# Side-chain recognition between a minibinder and rubrerythrin

The target was bacterial rubrerythrin.

Target sequence: MVQNDQTAQNLRSAFAGESMAYQRYIVWGEKAKEEGFENVALLFKAIANAEQVHAGNHFRAHANEEGGFLVAGGGEFGYSSTSENLVGAIAGEEGEIEQMYPAYSLVAKDQGESEAVRSFHYALEAEQIHAKLFRDAKEHVDQGQDIELEYVSICQVCGHTVVDDIPEKCPVCGEPSSEFRKFTKQIVSE

Starting binder sequence: SEAEYTRLLLREGQILLGRAQANHALIERQFRNGEIGRPEYEGKIAFARDIVRQHQAVVAHRRALQ

This is the structural model for those sequences.
């Protein structure tokens, strides 16, 4: 439970940023599907769920701070081709990796805010994978090609993201394979 | 040793402060060069300033542990 005002503010800002990322990835995923990039659409949908997990963890870590707050969160806005939308996705993930989460994590660590440290750490680990996956997706899309994958699995505890596998144990948070949610295209057959 | 560990913590903070300062400088340059407009600049620079401020506080705290 959070006790320091700066870490509480950082949890609120991260919650806002992750909540916005969720919605952007849903909308961008729909665009990818419209453009015929079915696997990029699946990737966006799965990663959107990872952002929900991150946002939820930040919100629960903040939980002992009740009431209404005016919250500022950063997000990359834009709605265009999938190629352009992936520029925004990459930029957002890289900002989180390079700027936001390193700062929030160090502050929380120095303040002894262990729940916040864990919440920021889980997100930071996942965002590095997301950035790599989005960059690969952009390279393919820029050549008019979809990416190749069968499914994506998301750890519901930490947001760890895995393509075409469900680990026996999450390598980030240690939770069992039963905590992974699987995302596939094959649900649609009729 | 404890002294070595606290020196490593300070160095970690200084490295990340430098990255935050470079990011702030990049946003300023992008605006000067017309690569981003004023609404985008104002949001991004406010966030970058806050990130720099937070790293400065971490460095100050870790320096005091010396």
């Amino acid at each position: 439970m959070v006790q320091n005002d700066q870490t509480a503010q950082n949890l609120r800002s991260a919650f806002a940023g992750e909540s916005m990322a969720y919605q952007r990835y849903i909308v961008w995923g729909e665009k990818a599907k419209e453009e015929g990039f079915e696997n990029v659409a699946l990737l966006f949908k799965a990663i959107a769920n990872a952002e929900q997990v991150h946002a939820g963890n930040h919100f629960r870590a903040h939980a002992n701070e009740e009431g209404g707050f005016l919250v500022a969160g950063g997000g990359e806005f834009g709605y265009s081709s999938t190629s352009e939308n992936l520029v925004g996705a990459i930029a957002g993930e890289e900002g989180e990796i390079e700027q936001m989460y390193p700062a929030y994590s160090l502050v929380a660590k120095d303040q002894g805010e262990s729940e916040a440290v864990r919440s920021f750490h889980y997100a930071l680990e996942a965002e590095q994978i997301h950035a790599k996956l989005f960059r690969d997706a952009k390279e393919h899309v820029d050549q008019g090609q979809d990416i190749e994958l069968e499914y994506v699995s998301i750890c519901q505890v930490c947001g760890h993201t895995v393509v075409d596998d469900i680990p026996e144990k999450c390598p980030v948070c240690g939770e069992p394979s039963s905590e992974f949610r699987k995302f596939t295209k094959q649900i649609v057959s009729e | 040793s404890e002294a070595e560990y606290t020196r490593l913590l300070l160095r970690e903070g200084q490295i990340l402060l430098g990255r935050a300062q470079a990011n702030h400088a990049l946003i300023e340059r992008q605006f000067r060069n017309g690569e981003i407009g004023r609404p985008e600049y104002e949001g991004k620079i406010a966030f970058a300033r806050d990130i720099v401020r937070q790293h400065q506080a971490v460095v100050a705290h870790r320096r005091a542990l010396q």

All structures and outcomes described here are predictions from a structural model, unverified by measurement.

## Trial 1. Tyr5Arg

Introducing Tyr5Arg into the binder increased its predicted affinity for the target. Position 5, in the binder's first helix, made no lasting contact with the target as either tyrosine or arginine, so the contacts did not explain the gain. The variant became the template, the best design so far and the basis for further substitutions.

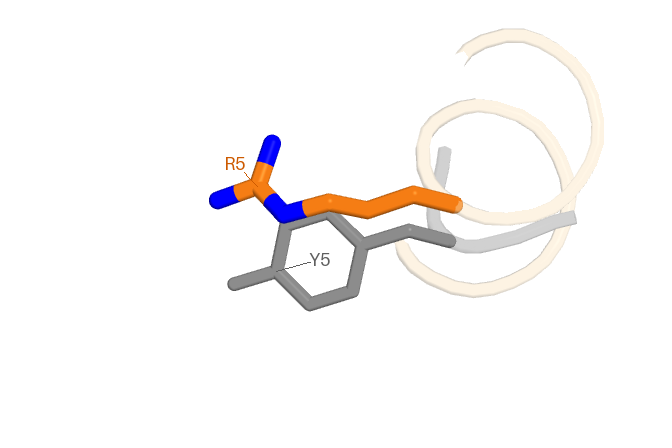
Tyr5Arg, with the old side chain gray and the new one orange; target residues, blue in the close-ups, are too distant to appear here. Here and below, any dashes link polar atoms that lie close in one sampled model; some don't hold up in repeat predictions, and the text doesn't count them.

## Trial 2. Gln54Phe + His55Tyr

Gln54Phe + His55Tyr probably left the binder binding much less tightly, according to the prediction. In the template's second helix, Gln54 hydrogen-bonded to target Asn10 and lay against target Gln6 and Val107, while His55 rested on target Ala103. The variant could not be placed reliably on the target. Phenylalanine cannot reproduce an amide's hydrogen bond, but the trial did not separate the two substitutions, and both were discarded.

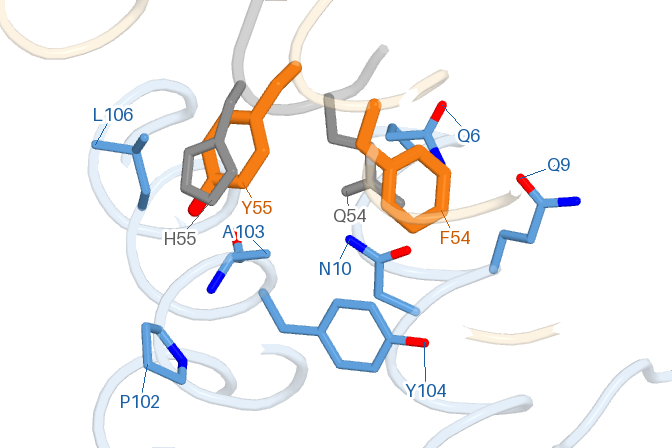
Gln54Phe + His55Tyr, with target residues including Gln6, Asn10, Ala103 and Leu106.

## Trial 3. Lys44Val

The model's output for Lys44Val was severely impaired binding. Lys44, in the binder's second helix, had formed a salt bridge with Glu76 in a target loop, and with valine no dependable complex emerged. A short, uncharged side chain can neither reach nor neutralize a carboxylate as lysine does, which suggested that this ion pair helped anchor the binder. Lys44 was retained.

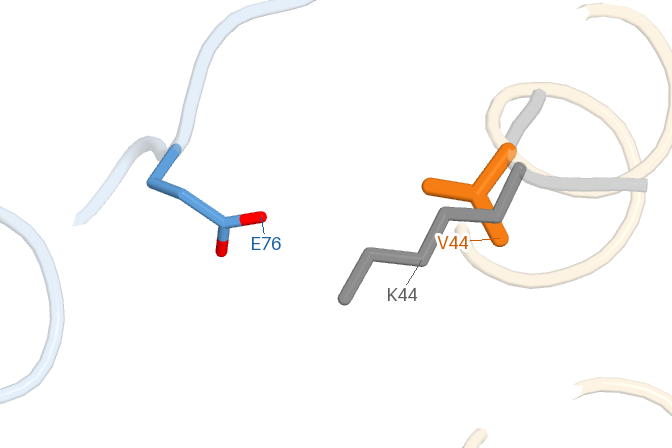
Lys44Val near target Glu76, with the variant laid onto the earlier design's pose.

## Trial 4. Asn23His + Val58Tyr

Introducing Asn23His + Val58Tyr sharply decreased the binder's predicted affinity. Asn23, in its first helix, had leaned against target Gln99, and Val58, in its second, against target Leu106 and Val107. The variant's position on the target was uncertain. Both substitutions put rings where compact side chains had been, so crowding at either site was plausible. Neither was kept.

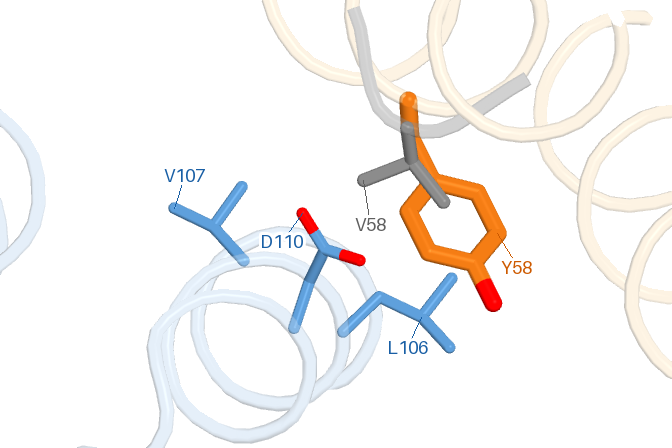
Val58Tyr beside target Leu106, Val107 and Asp110.

## Trial 5. Glu35Asp

Glu35Asp was predicted to leave the binder holding the target about as tightly as before. The residue sat in the loop between the binder's helices and engaged the target in neither form. Shortening it by one methylene while preserving its charge apparently mattered little, and the template kept Glu35.

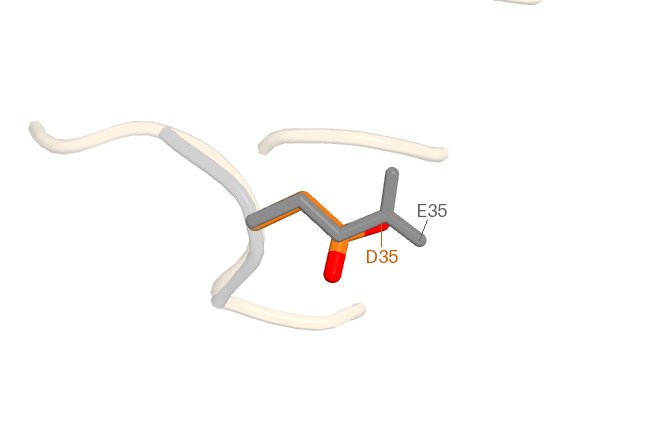
Glu35Asp, with no target residue near enough to be drawn.

## Trial 6. Gln54Arg

For Gln54Arg, the model returned greatly impaired binding. The binder glutamine's hydrogen bond to target Asn10 and its fit against target Gln6 and Val107 gave way to a complex with no trustworthy arrangement. Arginine is polar too, but it is longer, charged and unable to accept a hydrogen bond through its side chain. The site therefore seemed to need the size and bonding pattern of glutamine, which stayed.

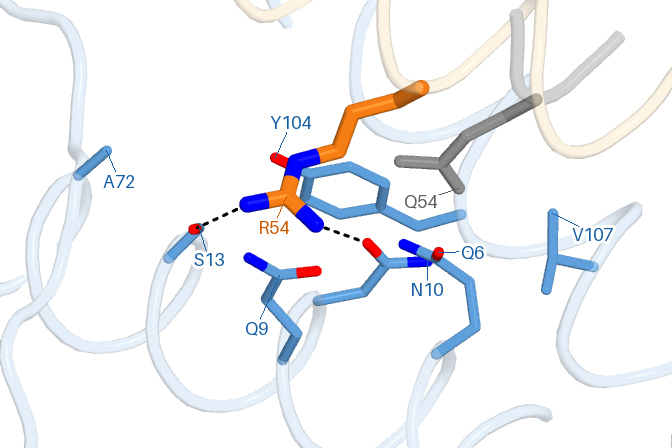
Gln54Arg among target residues including Gln6, Asn10, Tyr104 and Val107.

## Trial 7. Phe47Leu

Introducing Phe47Leu caused a large decrease in predicted affinity. Phe47, in the binder's second helix, had rested on target Met100, whereas leucine met target Gly95 and Gln99 instead. Other contacts shifted as well. Binder Leu16 and Asn23 parted from target Leu106 and Gln99, respectively, while binder Asp50 and Gln54 gained hydrogen bonds to target Tyr104 and Gln6.

Aromatic rings pair well with the polarizable sulfur of methionine, and leucine's hydrophobicity alone was apparently no replacement. The template kept Phe47.

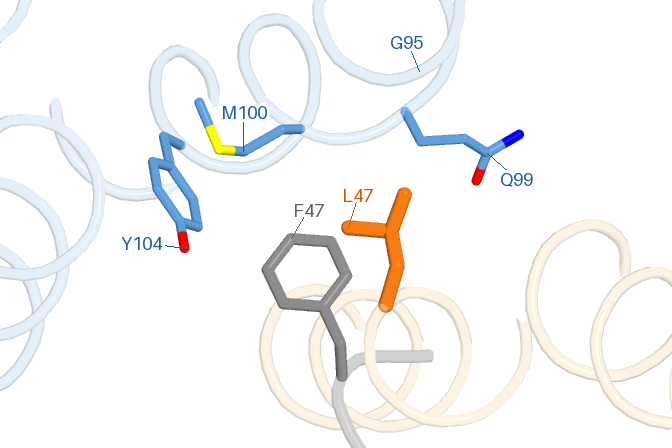
Phe47Leu with target Gly95, Gln99, Met100 and Tyr104.

## Trial 8. Lys44His

Lys44His probably left the binder binding less tightly, as modelled. Histidine still reached target Glu76, but a hydrogen bond replaced the salt bridge. The predicted loss was smaller than with valine, consistent with a mostly neutral polar group recovering part of what a positive charge had supplied. Lysine remained in the template.

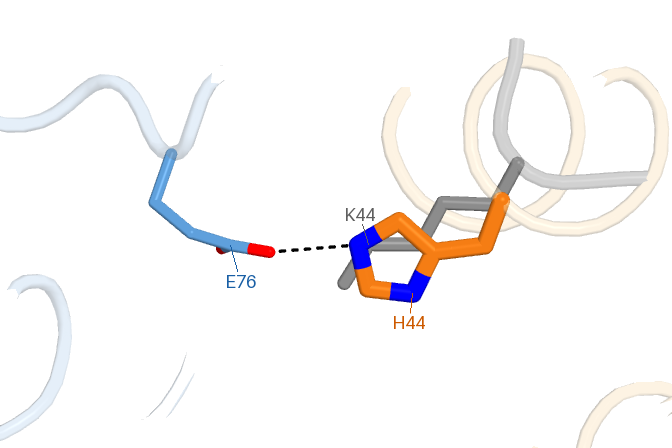
Lys44His beside target Glu76.

## Trial 9. Arg19Met + His55Tyr

The model's output for Arg19Met + His55Tyr was essentially unaltered binding. Arg19, in the binder's first helix, had only grazed target Gln99, and methionine made no persistent contact. Tyr55 preserved the histidine's contact with target Ala103, hydrogen-bonded to that residue's backbone and extended to target Leu106. Binder Leu16 and Asn23 lost their contacts, while binder Phe47 and Ile51 met target Gln99 and binder Asp50 hydrogen-bonded to target Tyr104.

Gains and losses may have cancelled, and the pair was not adopted. Since tyrosine could be accommodated at position 55, Gln54Phe became the likelier cause of the loss in trial 2.

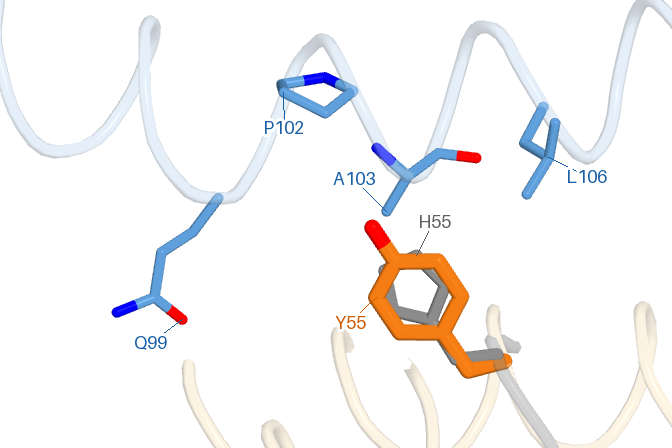
His55Tyr with target Gln99, Pro102, Ala103 and Leu106.

## Trial 10. Val58Trp + His61Asp

Introducing Val58Trp + His61Asp greatly reduced the binder's predicted affinity. In its second helix, Val58 had fitted against target Leu106 and Val107, and His61 against target Asp110. No reliable binding geometry was found for the variant. Tryptophan may have overfilled the valine's site, and an aspartate facing target Asp110 would invite repulsion. Either could have been responsible, and both were dropped.

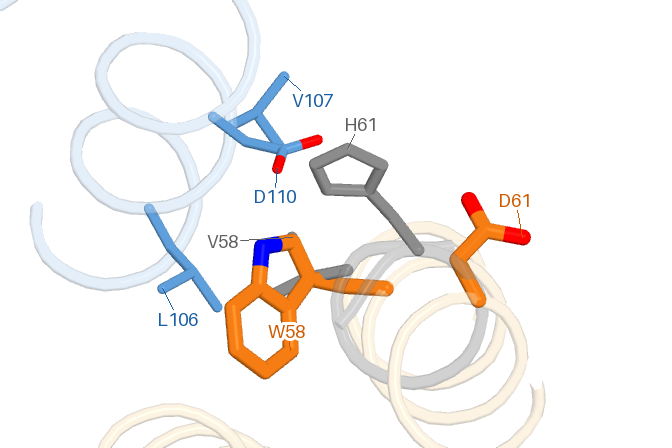
Val58Trp + His61Asp opposite target Leu106, Val107 and Asp110.

## Trial 11. Lys44Tyr + His61Ile

Lys44Tyr + His61Ile was predicted to leave the binder binding far less tightly. The substitutions removed the lysine paired with target Glu76 and the histidine adjoining target Asp110, and the variant had no well-defined placement. Both target acids had lost a suitable partner. Earlier trials made the missing lysine a sufficient explanation, so the effect of Ile61 remained unknown. The template was unchanged.

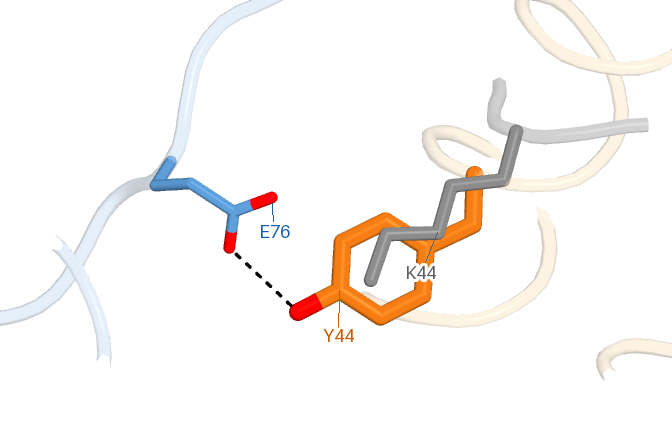
Lys44Tyr near target Glu76.

## Trial 12. Asn23Val

For Asn23Val, the model gave strongly impaired binding. Binder Asn23 had sat against target Gln99, which valine only brushed. Binder Leu16 also left target Leu106, and binder Gln54 lost its packing with target Gln6. New contacts from binder Phe47 and Ile51 to target Gln99, and from binder Gln54 to target Ala103, did not compensate. A branched, nonpolar side chain was probably a poor match for the target's glutamine amide, and Asn23 was retained.

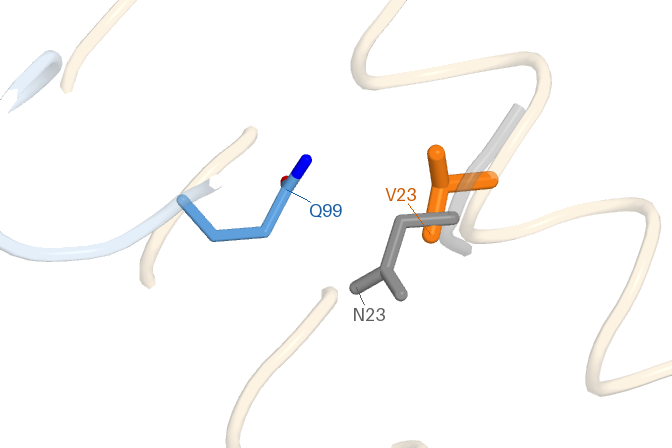
Asn23Val beside target Gln99.

## Trial 13. Ile51Phe + Gln54His

Introducing Ile51Phe + Gln54His lowered the predicted affinity steeply. Ile51, in the binder's second helix, had covered target Ala103, one turn from Gln54 and its hydrogen bond to target Asn10. The variant could not be positioned with any certainty. Two rigid rings may have prevented the close approach that an alanine surface allows. The result matched the other replacements of Gln54 but did not isolate Phe51, and neither substitution was kept.

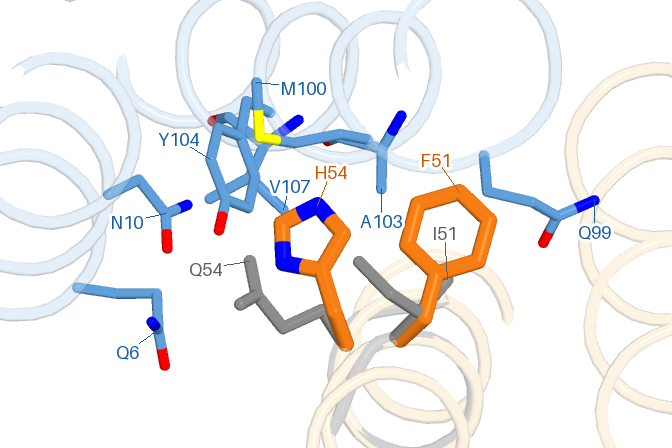
Ile51Phe + Gln54His laid onto the earlier design's pose, with target residues including Gln6, Asn10, Ala103 and Val107.

## Trial 14. Leu8Glu + Arg19Lys

Leu8Glu + Arg19Lys probably left the binder binding more tightly, according to the prediction. Both positions lay in its first helix. Residue 8 had no stable contact with the target before or after, and Lys19 skimmed target Gln99 much as arginine had. The contacts thus offered no explanation, and neither substitution could be credited alone. Both entered the template, joining Arg5.

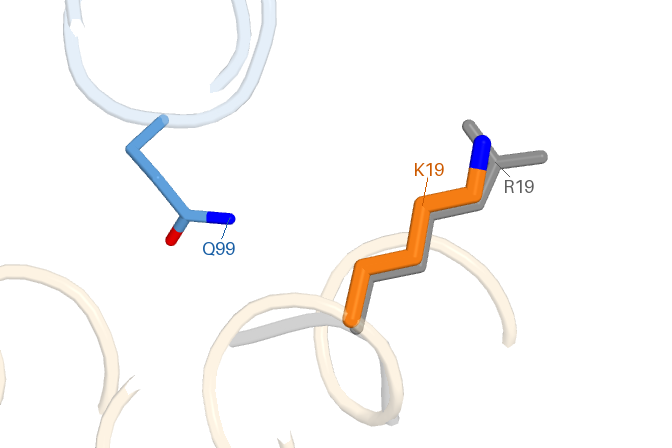
Arg19Lys near target Gln99.

## Trial 15. Asn23Ser

The model's output for Asn23Ser was impaired binding. Serine made only marginal contact with target Gln99, and binder Arg53 lost its hydrogen bond to target Gln6. The predicted penalty was milder than valine's, though measured against a newer template. Serine kept polarity but, like valine, lacked asparagine's reach, suggesting that both properties counted. Asn23 stayed.

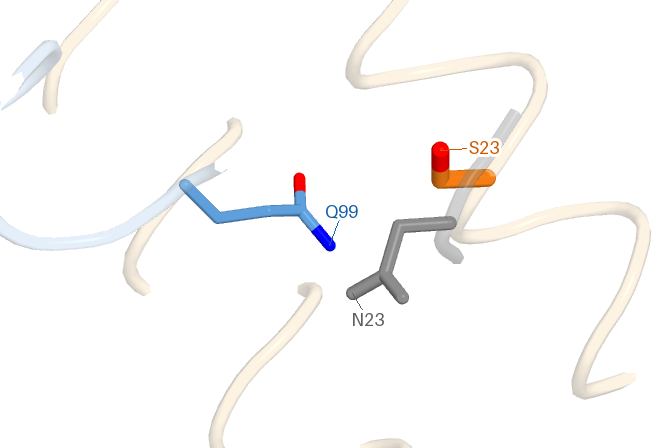
Asn23Ser beside target Gln99.

## Trial 16. Val52Ile

Introducing Val52Ile into the binder increased its predicted affinity. Neither residue at this second-helix position made sustained contact with the target, but the binder's first helix gained contacts. Its Arg5 hydrogen-bonded to the backbone of target Lys109, its Leu9 settled against that lysine, and its Leu16 reached target Pro102. The extra methylene may have adjusted how the binder's helices sat together, presenting the first more favorably. The variant became the template.

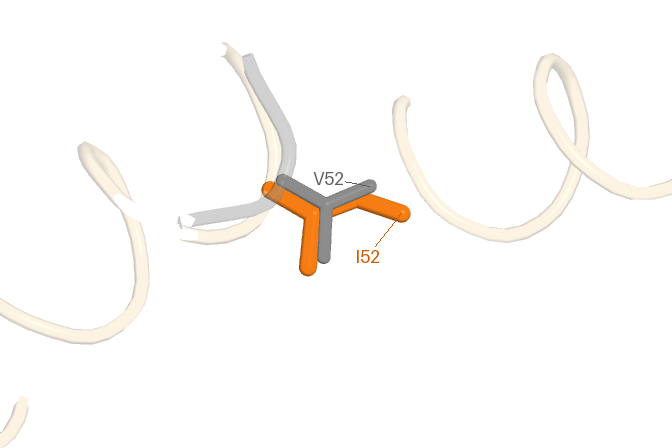
Val52Ile, with no target residue close enough to be shown.

## Trial 17. Leu9Ala + Leu16Glu

Leu9Ala + Leu16Glu was expected from the model to leave the binder binding less tightly. In the first helix, Ala9 no longer reached target Lys109, and Glu16 kept the leucine's contact with target Leu106 but lost target Pro102. Binder Arg5 lost its hydrogen bond to target Lys109, and binder Val58 and His61 lost packing and a hydrogen bond, respectively, with target Asp110. Less nonpolar surface and a charge beside a hydrophobic patch were both plausible causes. The leucines were retained.

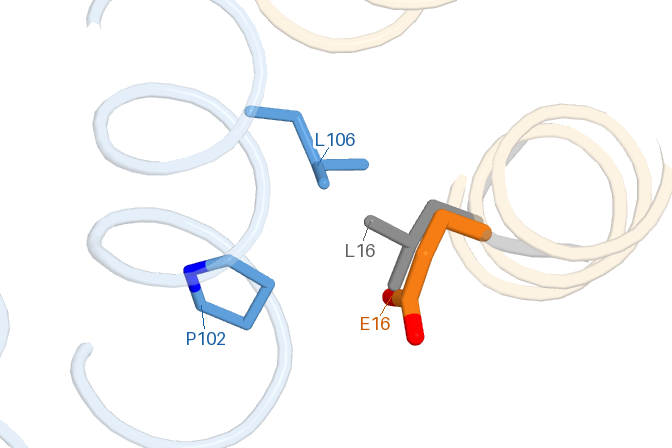
Leu16Glu with target Pro102 and Leu106.

## Trial 18. Phe47Trp + Val58Tyr

For Phe47Trp + Val58Tyr, the model returned severely impaired binding. Trp47 still lay on target Met100, whereas Tyr58 kept target Leu106 and Asp110 but lost target Val107. Binder Arg5 and Leu9 disengaged from target Lys109, and binder Arg62 lost its hydrogen bond to the backbone of target Asp110. The tyrosine may have wedged this end of the interface apart, although a contribution from tryptophan could not be excluded. Neither was adopted.

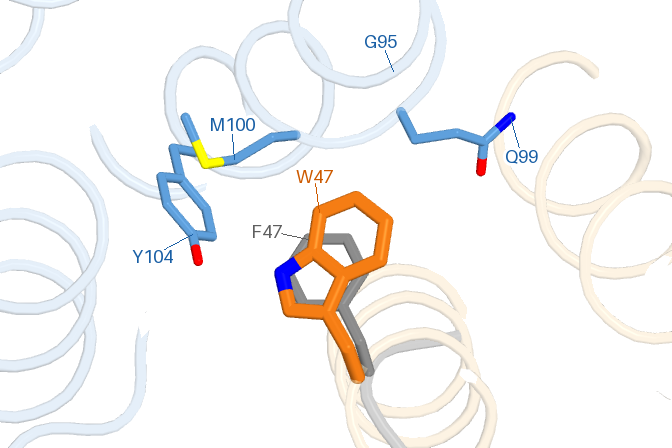
Phe47Trp with target Gly95, Gln99, Met100 and Tyr104.

## The resulting design

The best design was the template from trial 16, carrying Tyr5Arg + Leu8Glu + Arg19Lys + Val52Ile. It was predicted to bind far better than the starting binder, with a confidently modelled interface.

Final binder sequence: SEAERTRELLREGQILLGKAQANHALIERQFRNGEIGRPEYEGKIAFARDIIRQHQAVVAHRRALQ

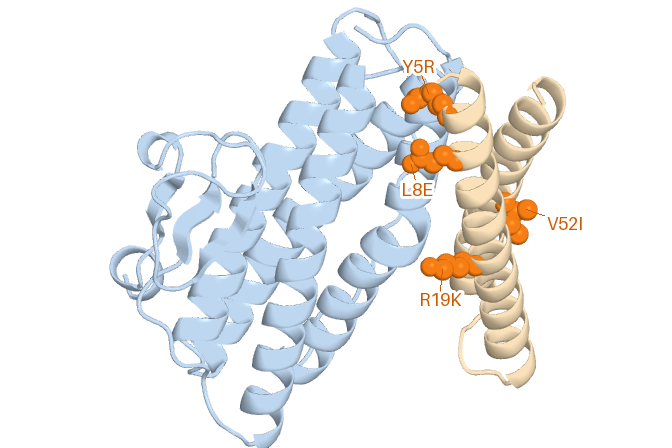
The final complex, with the target pale blue, the binder pale orange and the side chains that differ from the start as orange spheres.

## What the target wants from a binder

The predictions favored a binder whose second helix matched the target closely in shape and polarity. The clearest preferences were a positively charged lysine at 44 for target Glu76, an aromatic phenylalanine at 47 for target Met100, and a glutamine at 54 for target Asn10, Gln6 and Val107. On the first helix, the amide of Asn23 suited target Gln99 better than a shorter or nonpolar side chain.

Evidence from paired substitutions, and hence less certain, favored aliphatic residues at 51 and 58 against target Ala103, Leu106 and Val107, and leucines at 9 and 16 against target Lys109, Pro102 and Leu106. Target Asp110 was met by binder His61 and a salt bridge from binder Arg62, while binder Glu12 paired with target Lys109. Positions 12 and 62 were never varied.

The predictions disfavored removing the charge at 44, replacing Gln54 or Asn23, and exchanging Phe47 for leucine. Large rings at 51 or 58 and acids at 16 or 61 appeared only in poorer variants, though always with another substitution. Every predicted gain came from positions that had little or no direct contact with the target when they were changed, so the favored course was to preserve the central contacts and refine the residues around them.